# Fitting a nanobody to the strand and helices of an AsnC-type protein

A protein surface that mixes exposed backbone with greasy side chains poses two chemical problems at once. The backbone needs hydrogen-bond partners when water is displaced, while the side chains need nonpolar neighbours of complementary shape. This site, on an HTH asnC-type domain-containing protein, presented both, with a strand bordered by helices, loops and scattered charges.

Target sequence: MDSSRFDNVDDIDSRILQILAADPRAPYSEIAAQLEEAGYEMSTEGIRYRVSNLLEMTTVFFLLDPENVSWEIVRIAVEAVDEPGAKDATFDRLAEMRFWHVVRGIGTYDVYAVGMAPTLREIDELVTAIEEYEMVERVDHIVVTDRESNMDDYYMAPEYE

Starting nanobody sequence: EVQLVESGGGLVQPGGSLRLSCAASGFTFSRYFMPWVRQAPGKGLEWVATIDPGGSQTFYVDSVKGRFTISRDNAKKSLYLQMNSLRAEDTAVYYCKRGRAIFGGNVIIILHFGYRGQGTLVTVSS

This is the structural model for those sequences.
Amino acid sequence: MDSSRFDNVDDIDSRILQILAADPRAPYSEIAAQLEEAGYEMSTEGIRYRVSNLLEMTTVFFLLDPENVSWEIVRIAVEAVDEPGAKDATFDRLAEMRFWHVVRGIGTYDVYAVGMAPTLREIDELVTAIEEYEMVERVDHIVVTDRESNMDDYYMAPEYE
Amino acid sequence: EVQLVESGGGLVQPGGSLRLSCAASGFTFSRYFMPWVRQAPGKGLEWVATIDPGGSQTFYVDSVKGRFTISRDNAKKSLYLQMNSLRAEDTAVYYCKRGRAIFGGNVIIILHFGYRGQGTLVTVSS
């Protein structure tokens, strides 16, 4: 579904916003490179024009803990059907659904996602929509009722940084 | 039909206070971030404040921090802006809008969308 149904942005603008959400300091050359990977070719001036307009219609906030927003949170683990291309299709499907985080990997599940919505009813609708996708074999989920964040206690101990 | 109706503006002296209201209808009010924006005469839109769907987090442009308080009542589908210590530069037409969130890592982008109503005029004059 085209997120521009709210009459503010088109598909290119939506992609730019996703890029900026992942890295708010992304230079125009990085934005251009990611747009080209998605099949959009655009001049640097075109990108600058779009970014300038989007900045007038948006505000950007840095959150120490994104789950402090008073929405319901669901963590979803998805197993794709055992067919060629199903894992990729499942990943692409979930990436189009407005999840906070979508990961494809190797392990017990094929795709993992974190979803956020204002109500438990909307969480249920989200889970159901994934379960109904023909490339999905199994969905397991947990709705977060309590969470402890210990970022300071973990000291951001990276693997190789 | 989505409607956002602003009220509560008026003429006030510097240092005065006003409370703006925004009555929402035609959408599930409690699902949205709700920004206030303003437009001073001859200028573009300026973001003023935003409140999250549950009312627990608020954000303000630096020029109004400590003077303005955004709040919401989801049962009444209403958004409010309490404006204290008003200054001449606060003179503007004030609009409420809907905010759509885009999340990425520790960043949230709030897209201000939807039609502007007539807004409510705040005039601060000495």
């Amino acid at each position: 579904m085209d997120s521009s149904r709210f009459d503010n942005v088109d598909d290119i603008d939506s992609r730019i916003l996703q890029i900026l959400a992942a890295d708010p300091r992304a230079p125009y050359s990085e934005i251009a490179a990611q747009l080209e990977e998605a099949g959009y070719e655009m001049s640097t001036e075109g990108i600058r024009y779009r970014v300038s307009n989007l900045l007038e219609m948006t505000t950007v906030f840095f959150l120490l803990d994104p789950e402090n927003v008073s929405w319901e949170i669901v963590r979803i683990a998805v197993e794709a059907v055992d067919e060629p291309g199903a894992k990729d299709a499942t990943f692409d499907r979930l990436a189009e659904m407005r999840f906070w985080h979508v990961v494809r990997g190797i392990g017990t599940y094929d795709v993992y996602a974190v979803g956020m919505a204002p109500t438990l009813r909307e969480i249920d609708e989200l889970v159901t929509a994934i379960e109904e996708y023909e490339m999905v074999e199994r969905v397991d989920h947990i709705v977060v009722t309590d969470r402890e964040s210990n970022m300071d206690d973990y000291y951001m101990a990276p693997e190789y940084e | 039909e989505v409607q956002l109706v602003e009220s509560g503006g008026g003429l006030v002296q510097p240092g005065g206070s006003l409370r703006l209201s925004c009555a929402a209808s035609g959408f599930t009010f409690s699902r949205y971030f709700m920004p206030w924006v303003r437009q001073a005469p001859g200028k573009g839109l300026e973001w003023v404040a935003t409140i999250d769907p549950g009312g627990s987090q608020t954000f303000y442009v630096d020029s109004v921090k400590g003077r303005f308080t955004i709040s919401r009542d989801n049962a009444k589908k209403s958004l409010y802006l309490q404006m204290n210590s008003l200054r001449a530069e606060d003179t503007a037409v004030y609009y409420c809008k809907r905010g759509r969130a885009i999340f990425g890592g520790n960043v949230i982008i709030i897209l201000h969308f939807g039609y502007r109503g007539q807004g409510t005029l705040v005039t601060v004059s000495s």

All structures and binding changes were computed, and none was measured in the lab. Residues are numbered sequentially along each chain, without an antibody numbering scheme.

In the starting model, the binder's third binding loop, CDR3, ran alongside the target's strand, making backbone hydrogen bonds between target Met57 and Leu63. CDR1, CDR2 and the framework met the surrounding surface.

## 1. Gly105 to Pro

With Gly105 changed to Pro in CDR3, the predicted affinity moved upward. Glycine had only grazed target Pro66 and Trp100, whereas proline rested against Trp100. Its ring may have added nonpolar surface while stiffening the loop. The mutation was kept, although binder Asp52 lost a hydrogen bond to target Ser70 and binder Ile108 lost its packing against target Phe61.

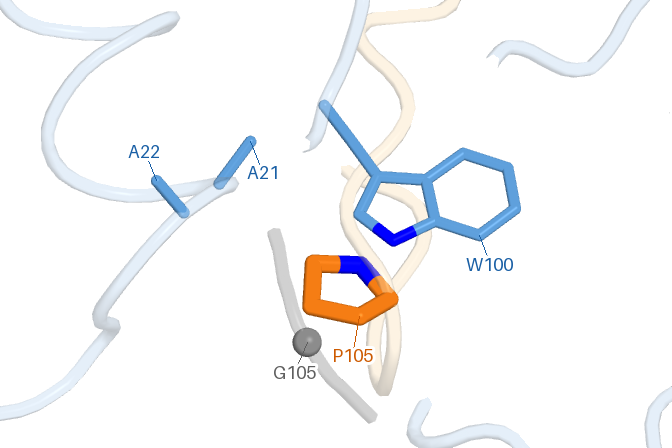
Gly105 to Pro, with the old residue in gray, the new one in orange, and target Ala21, Ala22 and Trp100 in blue. Each close-up shows one of several predicted models, with close polar atoms joined by dashes; the description keeps to bonds found in a majority of the models.

## 2. Arg100 to Phe and Ala101 to Gly

The predicted affinity conferred by Arg100 to Phe and Ala101 to Gly, both in CDR3, exceeded that of the best design so far. Arginine had touched target Phe6 but sat near another positive charge, target Arg98. Phenylalanine packed against both residues and target Met1, while position 101 still only brushed Arg98. Relief of charge repulsion was plausible, but neither mutation was tested alone. Both were carried forward.

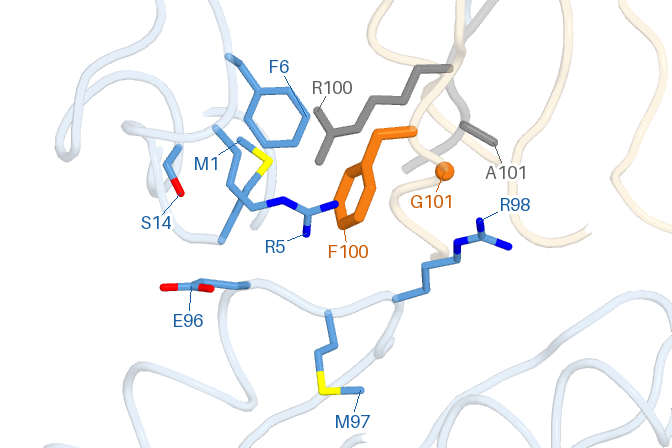
Arg100 to Phe and Ala101 to Gly, near target Met1, Phe6 and Arg98.

## 3. Ile108 to Thr

Against the target, the Ile108 to Thr variant was predicted to perform far worse than the best design so far. This CDR3 isoleucine had paired its backbone with target Phe61 and laid its side chain against target Leu63 and Trp71. The variant could not be placed reliably. Threonine offers the same backbone groups and similar branching, so lost hydrophobic packing was the likelier cause.

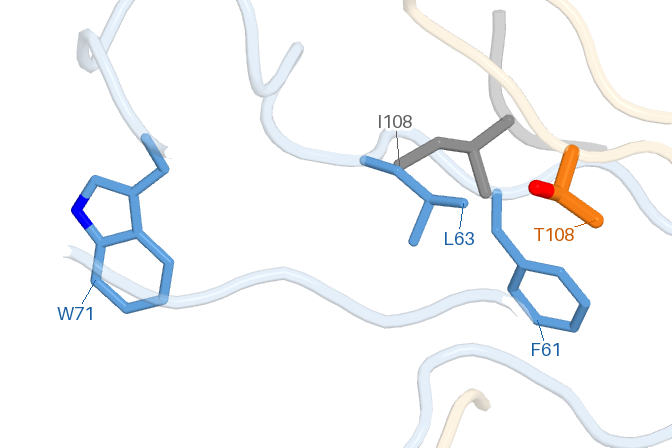
Ile108 to Thr, with target Phe61, Leu63 and Trp71.

## 4. Gly104 to Trp

Swapping Gly104 to Trp left the nanobody a much weaker binder in the prediction. This CDR3 glycine had lightly touched target Ala21, Trp100 and Met116, and the variant had no dependable pose. Light contact need not mean spare room: tryptophan may have crowded the site or prevented a backbone bend that glycine allowed.

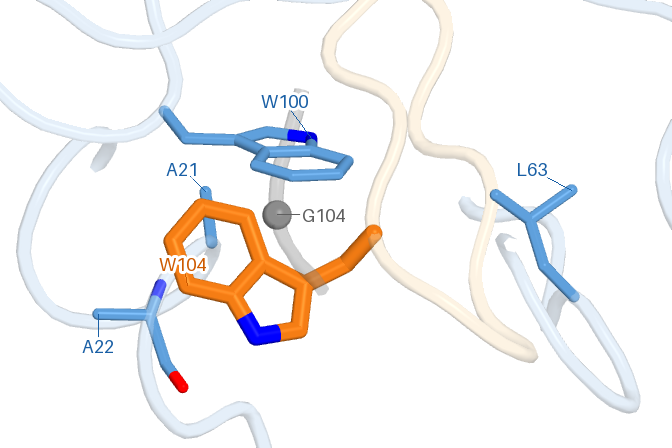
Gly104 to Trp, laid onto the earlier pose beside target Ala21, Ala22, Leu63 and Trp100.

## 5. Phe113 to Asp

Under the CDR3 mutation Phe113 to Asp, the computed affinity rose. Both side chains contacted target Phe6, but binder Tyr32 and binder Arg98 now packed there too, and binder His112 gained a backbone hydrogen bond with target Asn8. The smaller residue may have let its neighbours settle around this target loop. Asp113 was retained.

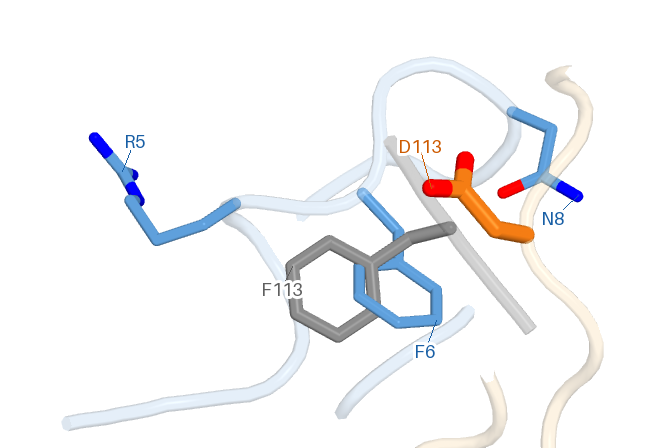
Phe113 to Asp, with target Arg5, Phe6 and Asn8.

## 6. Phe100 to Leu

The modelled affinity with Phe100 changed to Leu roughly equalled that of the best design so far. Leucine kept the contact with target Phe6 but gave up Met1 and Arg98, and binder Phe103 also lost target Arg98. An aromatic ring therefore seemed dispensable here, consistent with an uncharged, nonpolar side chain being enough. Phe100 stayed.

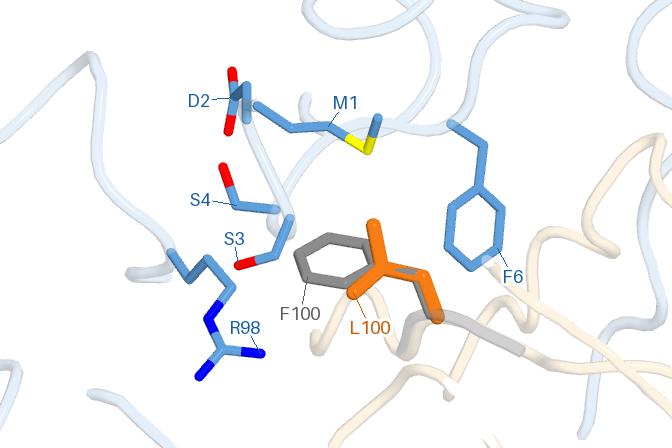
Phe100 to Leu, near target Met1, Phe6 and Arg98.

## 7. Phe33 to Leu

The Phe33 to Leu variant performed worse in the prediction than the best design so far. Either residue at this CDR1 position reached target Trp71, but binder Val107 lost target Pro24 and binder Leu111 lost target Leu17. The broad aromatic ring may have seated the nanobody in a way that also helped CDR3. Phe33 was kept.

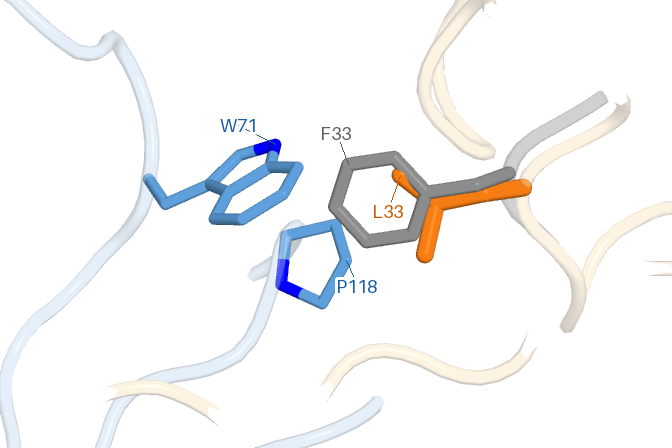
Phe33 to Leu, with target Trp71 and Pro118.

## 8. Ile109 to Thr

Changing Ile109 to Thr was predicted to leave a far weaker binder. The CDR3 isoleucine had nestled between Leu20 and Ala21 on a target helix and Thr58 and Val60 on the target strand. No convincing complex emerged with threonine, probably because its hydroxyl was costly to bury in this largely nonpolar pocket.

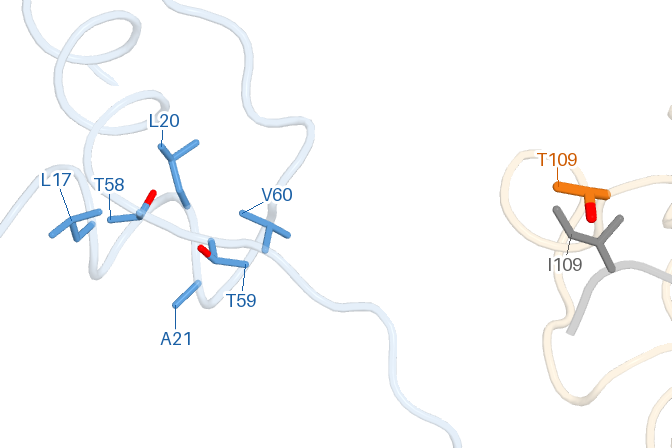
Ile109 to Thr, among target Leu20, Ala21, Thr58 and Val60.

## 9. Ile110 to Ser

With Ile110 changed to Ser, the predicted affinity fell sharply. This CDR3 isoleucine had bonded to the backbone of target Thr59 and leaned on target Phe61, but the variant's placement was uncertain. Serine is smaller, more polar and less inclined to form a strand, so both packing and backbone pairing may have suffered.

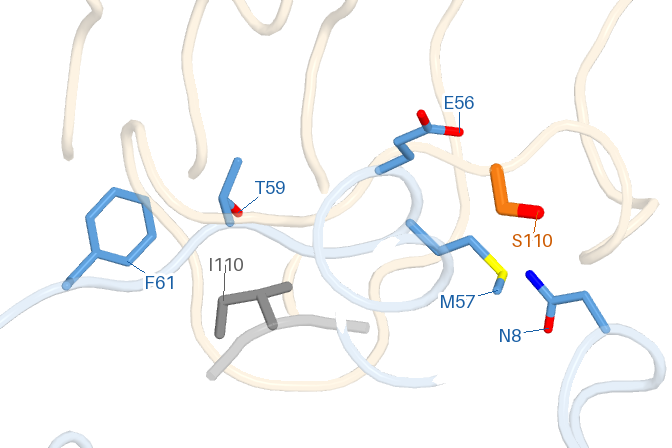
Ile110 to Ser, overlaid on the earlier pose near target Met57, Thr59 and Phe61.

## 10. Phe59 to Leu

The computed affinity conferred by Phe59 to Leu, in CDR2, trailed that of the best design so far. Leucine still met target Phe61, but the binder's framework Trp47 lost that contact, and binder Ile109 lost target Val60. Despite some new packing elsewhere, binder Asp113 also came near the like-charged target Asp7. Phenylalanine may have helped organize the aromatic cluster around Phe61, and it remained in place.

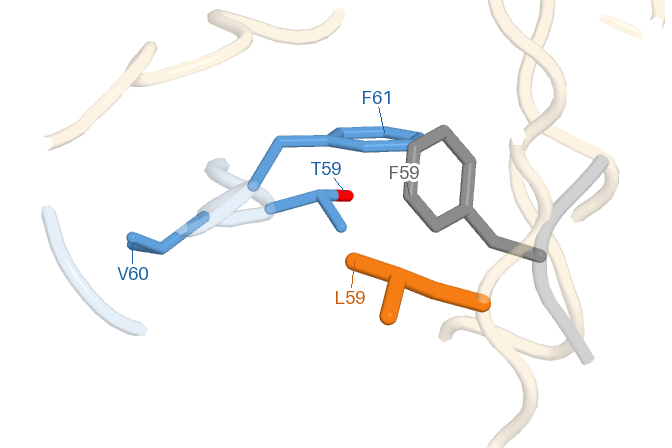
Phe59 to Leu, with target Thr59, Val60 and Phe61.

## 11. Arg31 to His

The Arg31 to His variant was predicted to perform on par with the best design so far. The CDR1 arginine had formed a salt bridge with target Glu125, whereas histidine made no consistent contact. The bridge apparently contributed little, as often happens when water competes for the charges. The mutation was not adopted.

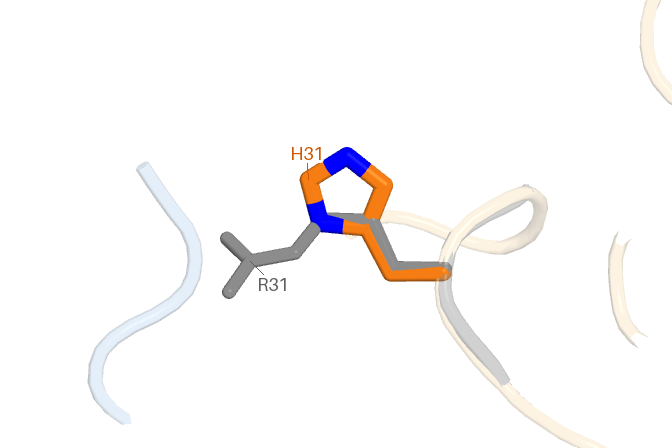
Arg31 to His, with the old binder laid onto the new pose and no target residue close enough to draw.

## 12. Gly101 to Asn

Swapping Gly101 to Asn left a much weaker predicted binder. Glycine had only skimmed target Arg98, and the variant yielded no trustworthy pose, so direct contacts did not explain the loss. Since alanine had been accommodated earlier, this part of CDR3 may have needed a small residue.

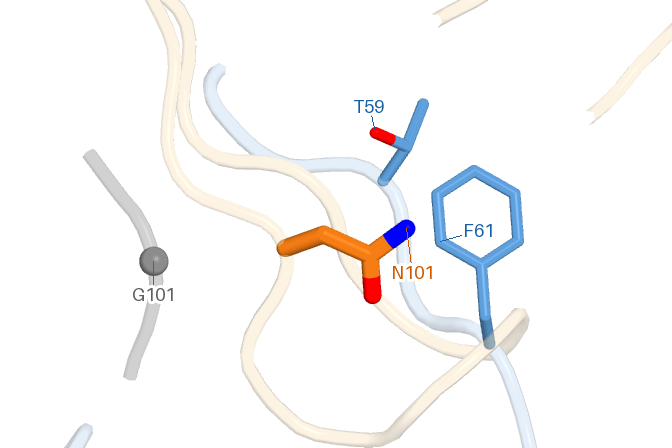
Gly101 to Asn, superimposed on the earlier pose with target Thr59 and Phe61.

## 13. Gly104 to Pro

Under Gly104 to Pro, the modelled affinity dropped steeply. Glycine had made only glancing contact with target Ala21 and Trp100, and the proline variant could not be positioned with confidence. With bulky tryptophan and rigid proline both disfavored, the loop probably depended on glycine's compactness or backbone freedom.

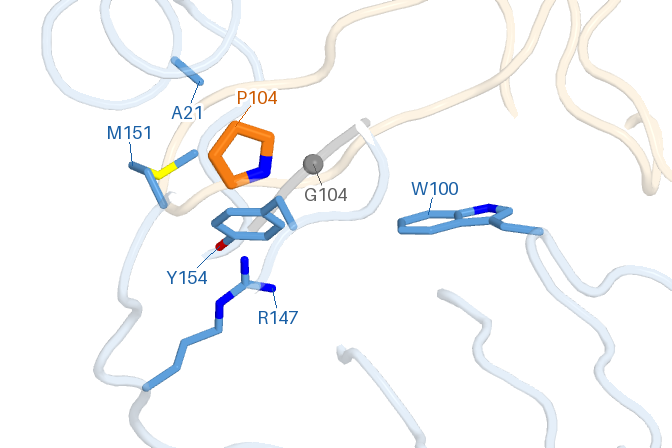
Gly104 to Pro, with target Ala21, Trp100, Arg147, Met151 and Tyr154.

## 14. Phe59 to Pro

The predicted affinity conferred by Phe59 to Pro fell far short of that of the best design so far. Proline touched target Thr59 as well as Phe61, but the pose shifted. Binder Arg31 and Phe33 gained contacts, while binder Trp47 lost target Phe61, binder Tyr32 lost target Phe6, and binder Asp52 lost its hydrogen bond to target Trp71. As with leucine, removing the aromatic ring seemed to unsettle the interface, and proline may also have distorted the backbone.

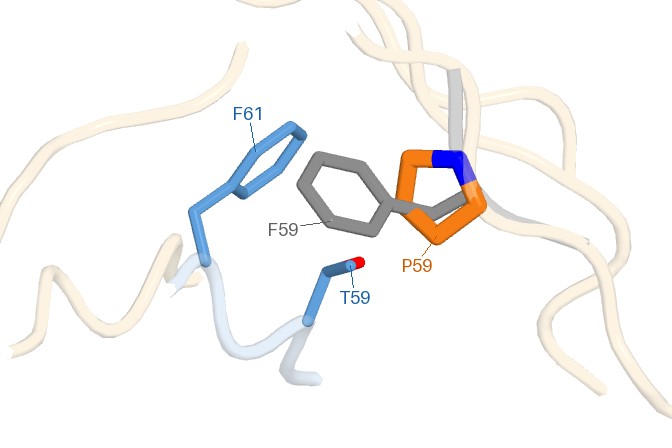
Phe59 to Pro, with the old binder laid onto the new pose beside target Thr59 and Phe61.

## 15. Ile109 to Ser and His112 to Asn

The variant combining Ile109 to Ser and His112 to Asn was computed to perform far worse than the best design so far. Isoleucine had filled the pocket between helix and strand. Histidine, further along CDR3, had packed against target Met57 and Thr58 and hydrogen-bonded with Asn8, Met57 and Thr59. No reliable pose remained. The earlier threonine result suggested that serine at 109 could have sufficed, leaving the effect of Asn112 unknown.

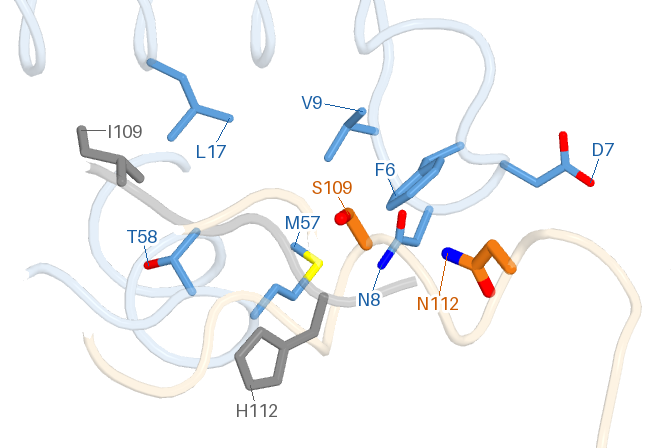
Ile109 to Ser and His112 to Asn, laid onto the earlier pose near target Asn8, Leu17, Met57 and Thr58.

## 16. Tyr32 to Asp

Changing Tyr32 to Asp in CDR1 left an about equally good binder in the prediction. Packing against target Phe6 gave way to a salt bridge with target Arg5, which now also lay near the positive charge of binder Arg98. The gains and losses may have cancelled, and Tyr32 was retained.

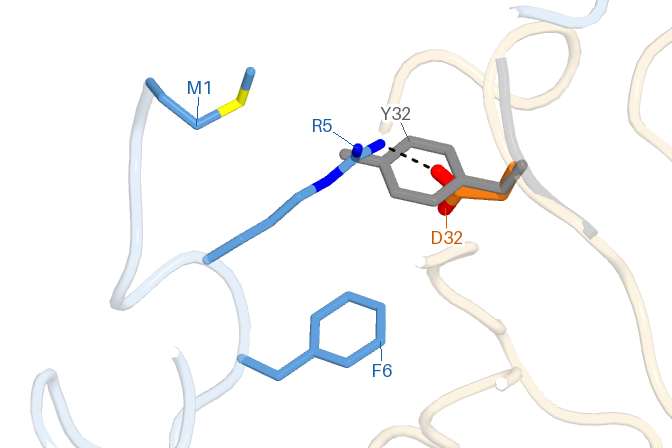
Tyr32 to Asp, with target Met1, Arg5 and Phe6.

## 17. Asn106 to Met and Ile109 to Leu

With Asn106 to Met and Ile109 to Leu together in CDR3, the expected affinity moved downward. Methionine preserved the backbone bond to target Leu63 and added packing against Leu64. Leucine kept target Leu20, Ala21 and Val60 but traded Thr58 for Leu17. Its different branching may have suited the strand less well, although the contacts gave no clear explanation and neither mutation was isolated. Both were set aside.

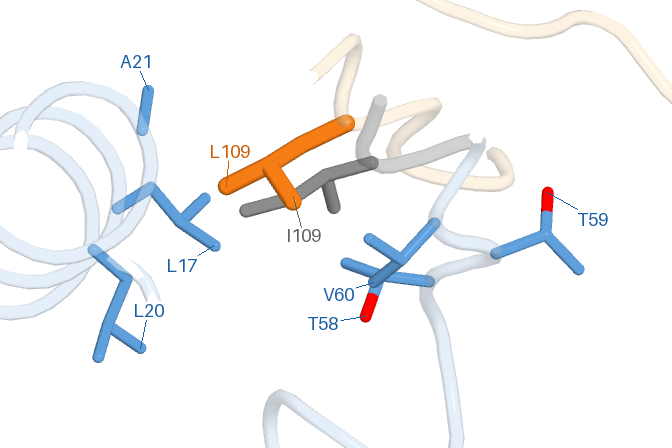
Ile109 to Leu, among target Leu17, Leu20, Ala21, Thr58 and Val60.

## The resulting design and the target's preferences

The best design overall was variant 5, carrying Arg100 to Phe, Ala101 to Gly, Gly105 to Pro and Phe113 to Asp. Its predicted binding was far better than that of the starting design, with moderate confidence in the modelled interface.

Final sequence: EVQLVESGGGLVQPGGSLRLSCAASGFTFSRYFMPWVRQAPGKGLEWVATIDPGGSQTFYVDSVKGRFTISRDNAKKSLYLQMNSLRAEDTAVYYCKRGFGIFGPNVIIILHDGYRGQGTLVTVSS

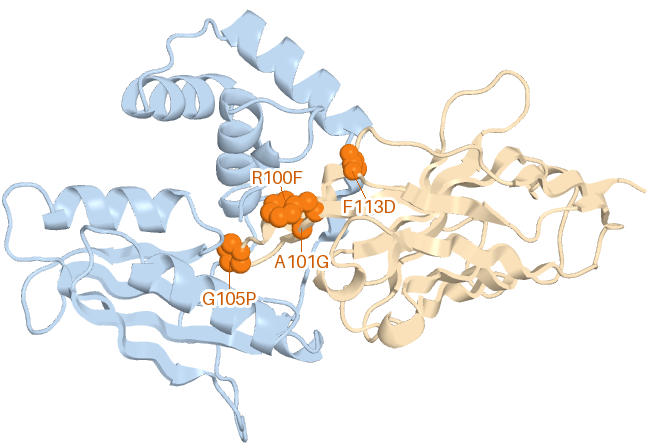
The whole final complex, with the target in pale blue, the binder in pale orange and side chains that differ from the start as orange spheres.

The predictions favored a CDR3 that paired its backbone with the target through binder positions 106, 108, 110 and 112, supported by hydrophobic isoleucines at 108, 109 and 110. Leading into that stretch, they favored a nonpolar residue at 100, a small one at 101, glycine at 104 and proline at 105, while aspartate outranked phenylalanine at 113. Outside CDR3, aromatic rings were preferred at binder positions 33 and 59, facing target Trp71 and Phe61 respectively, whereas binder positions 31 and 32 tolerated the replacements tried.

The changes to avoid, according to these predictions, were small polar residues at binder positions 108 to 110, asparagine at 101, bulk or rigidity at 104, and loss of the rings at 33 and 59, especially to proline at 59.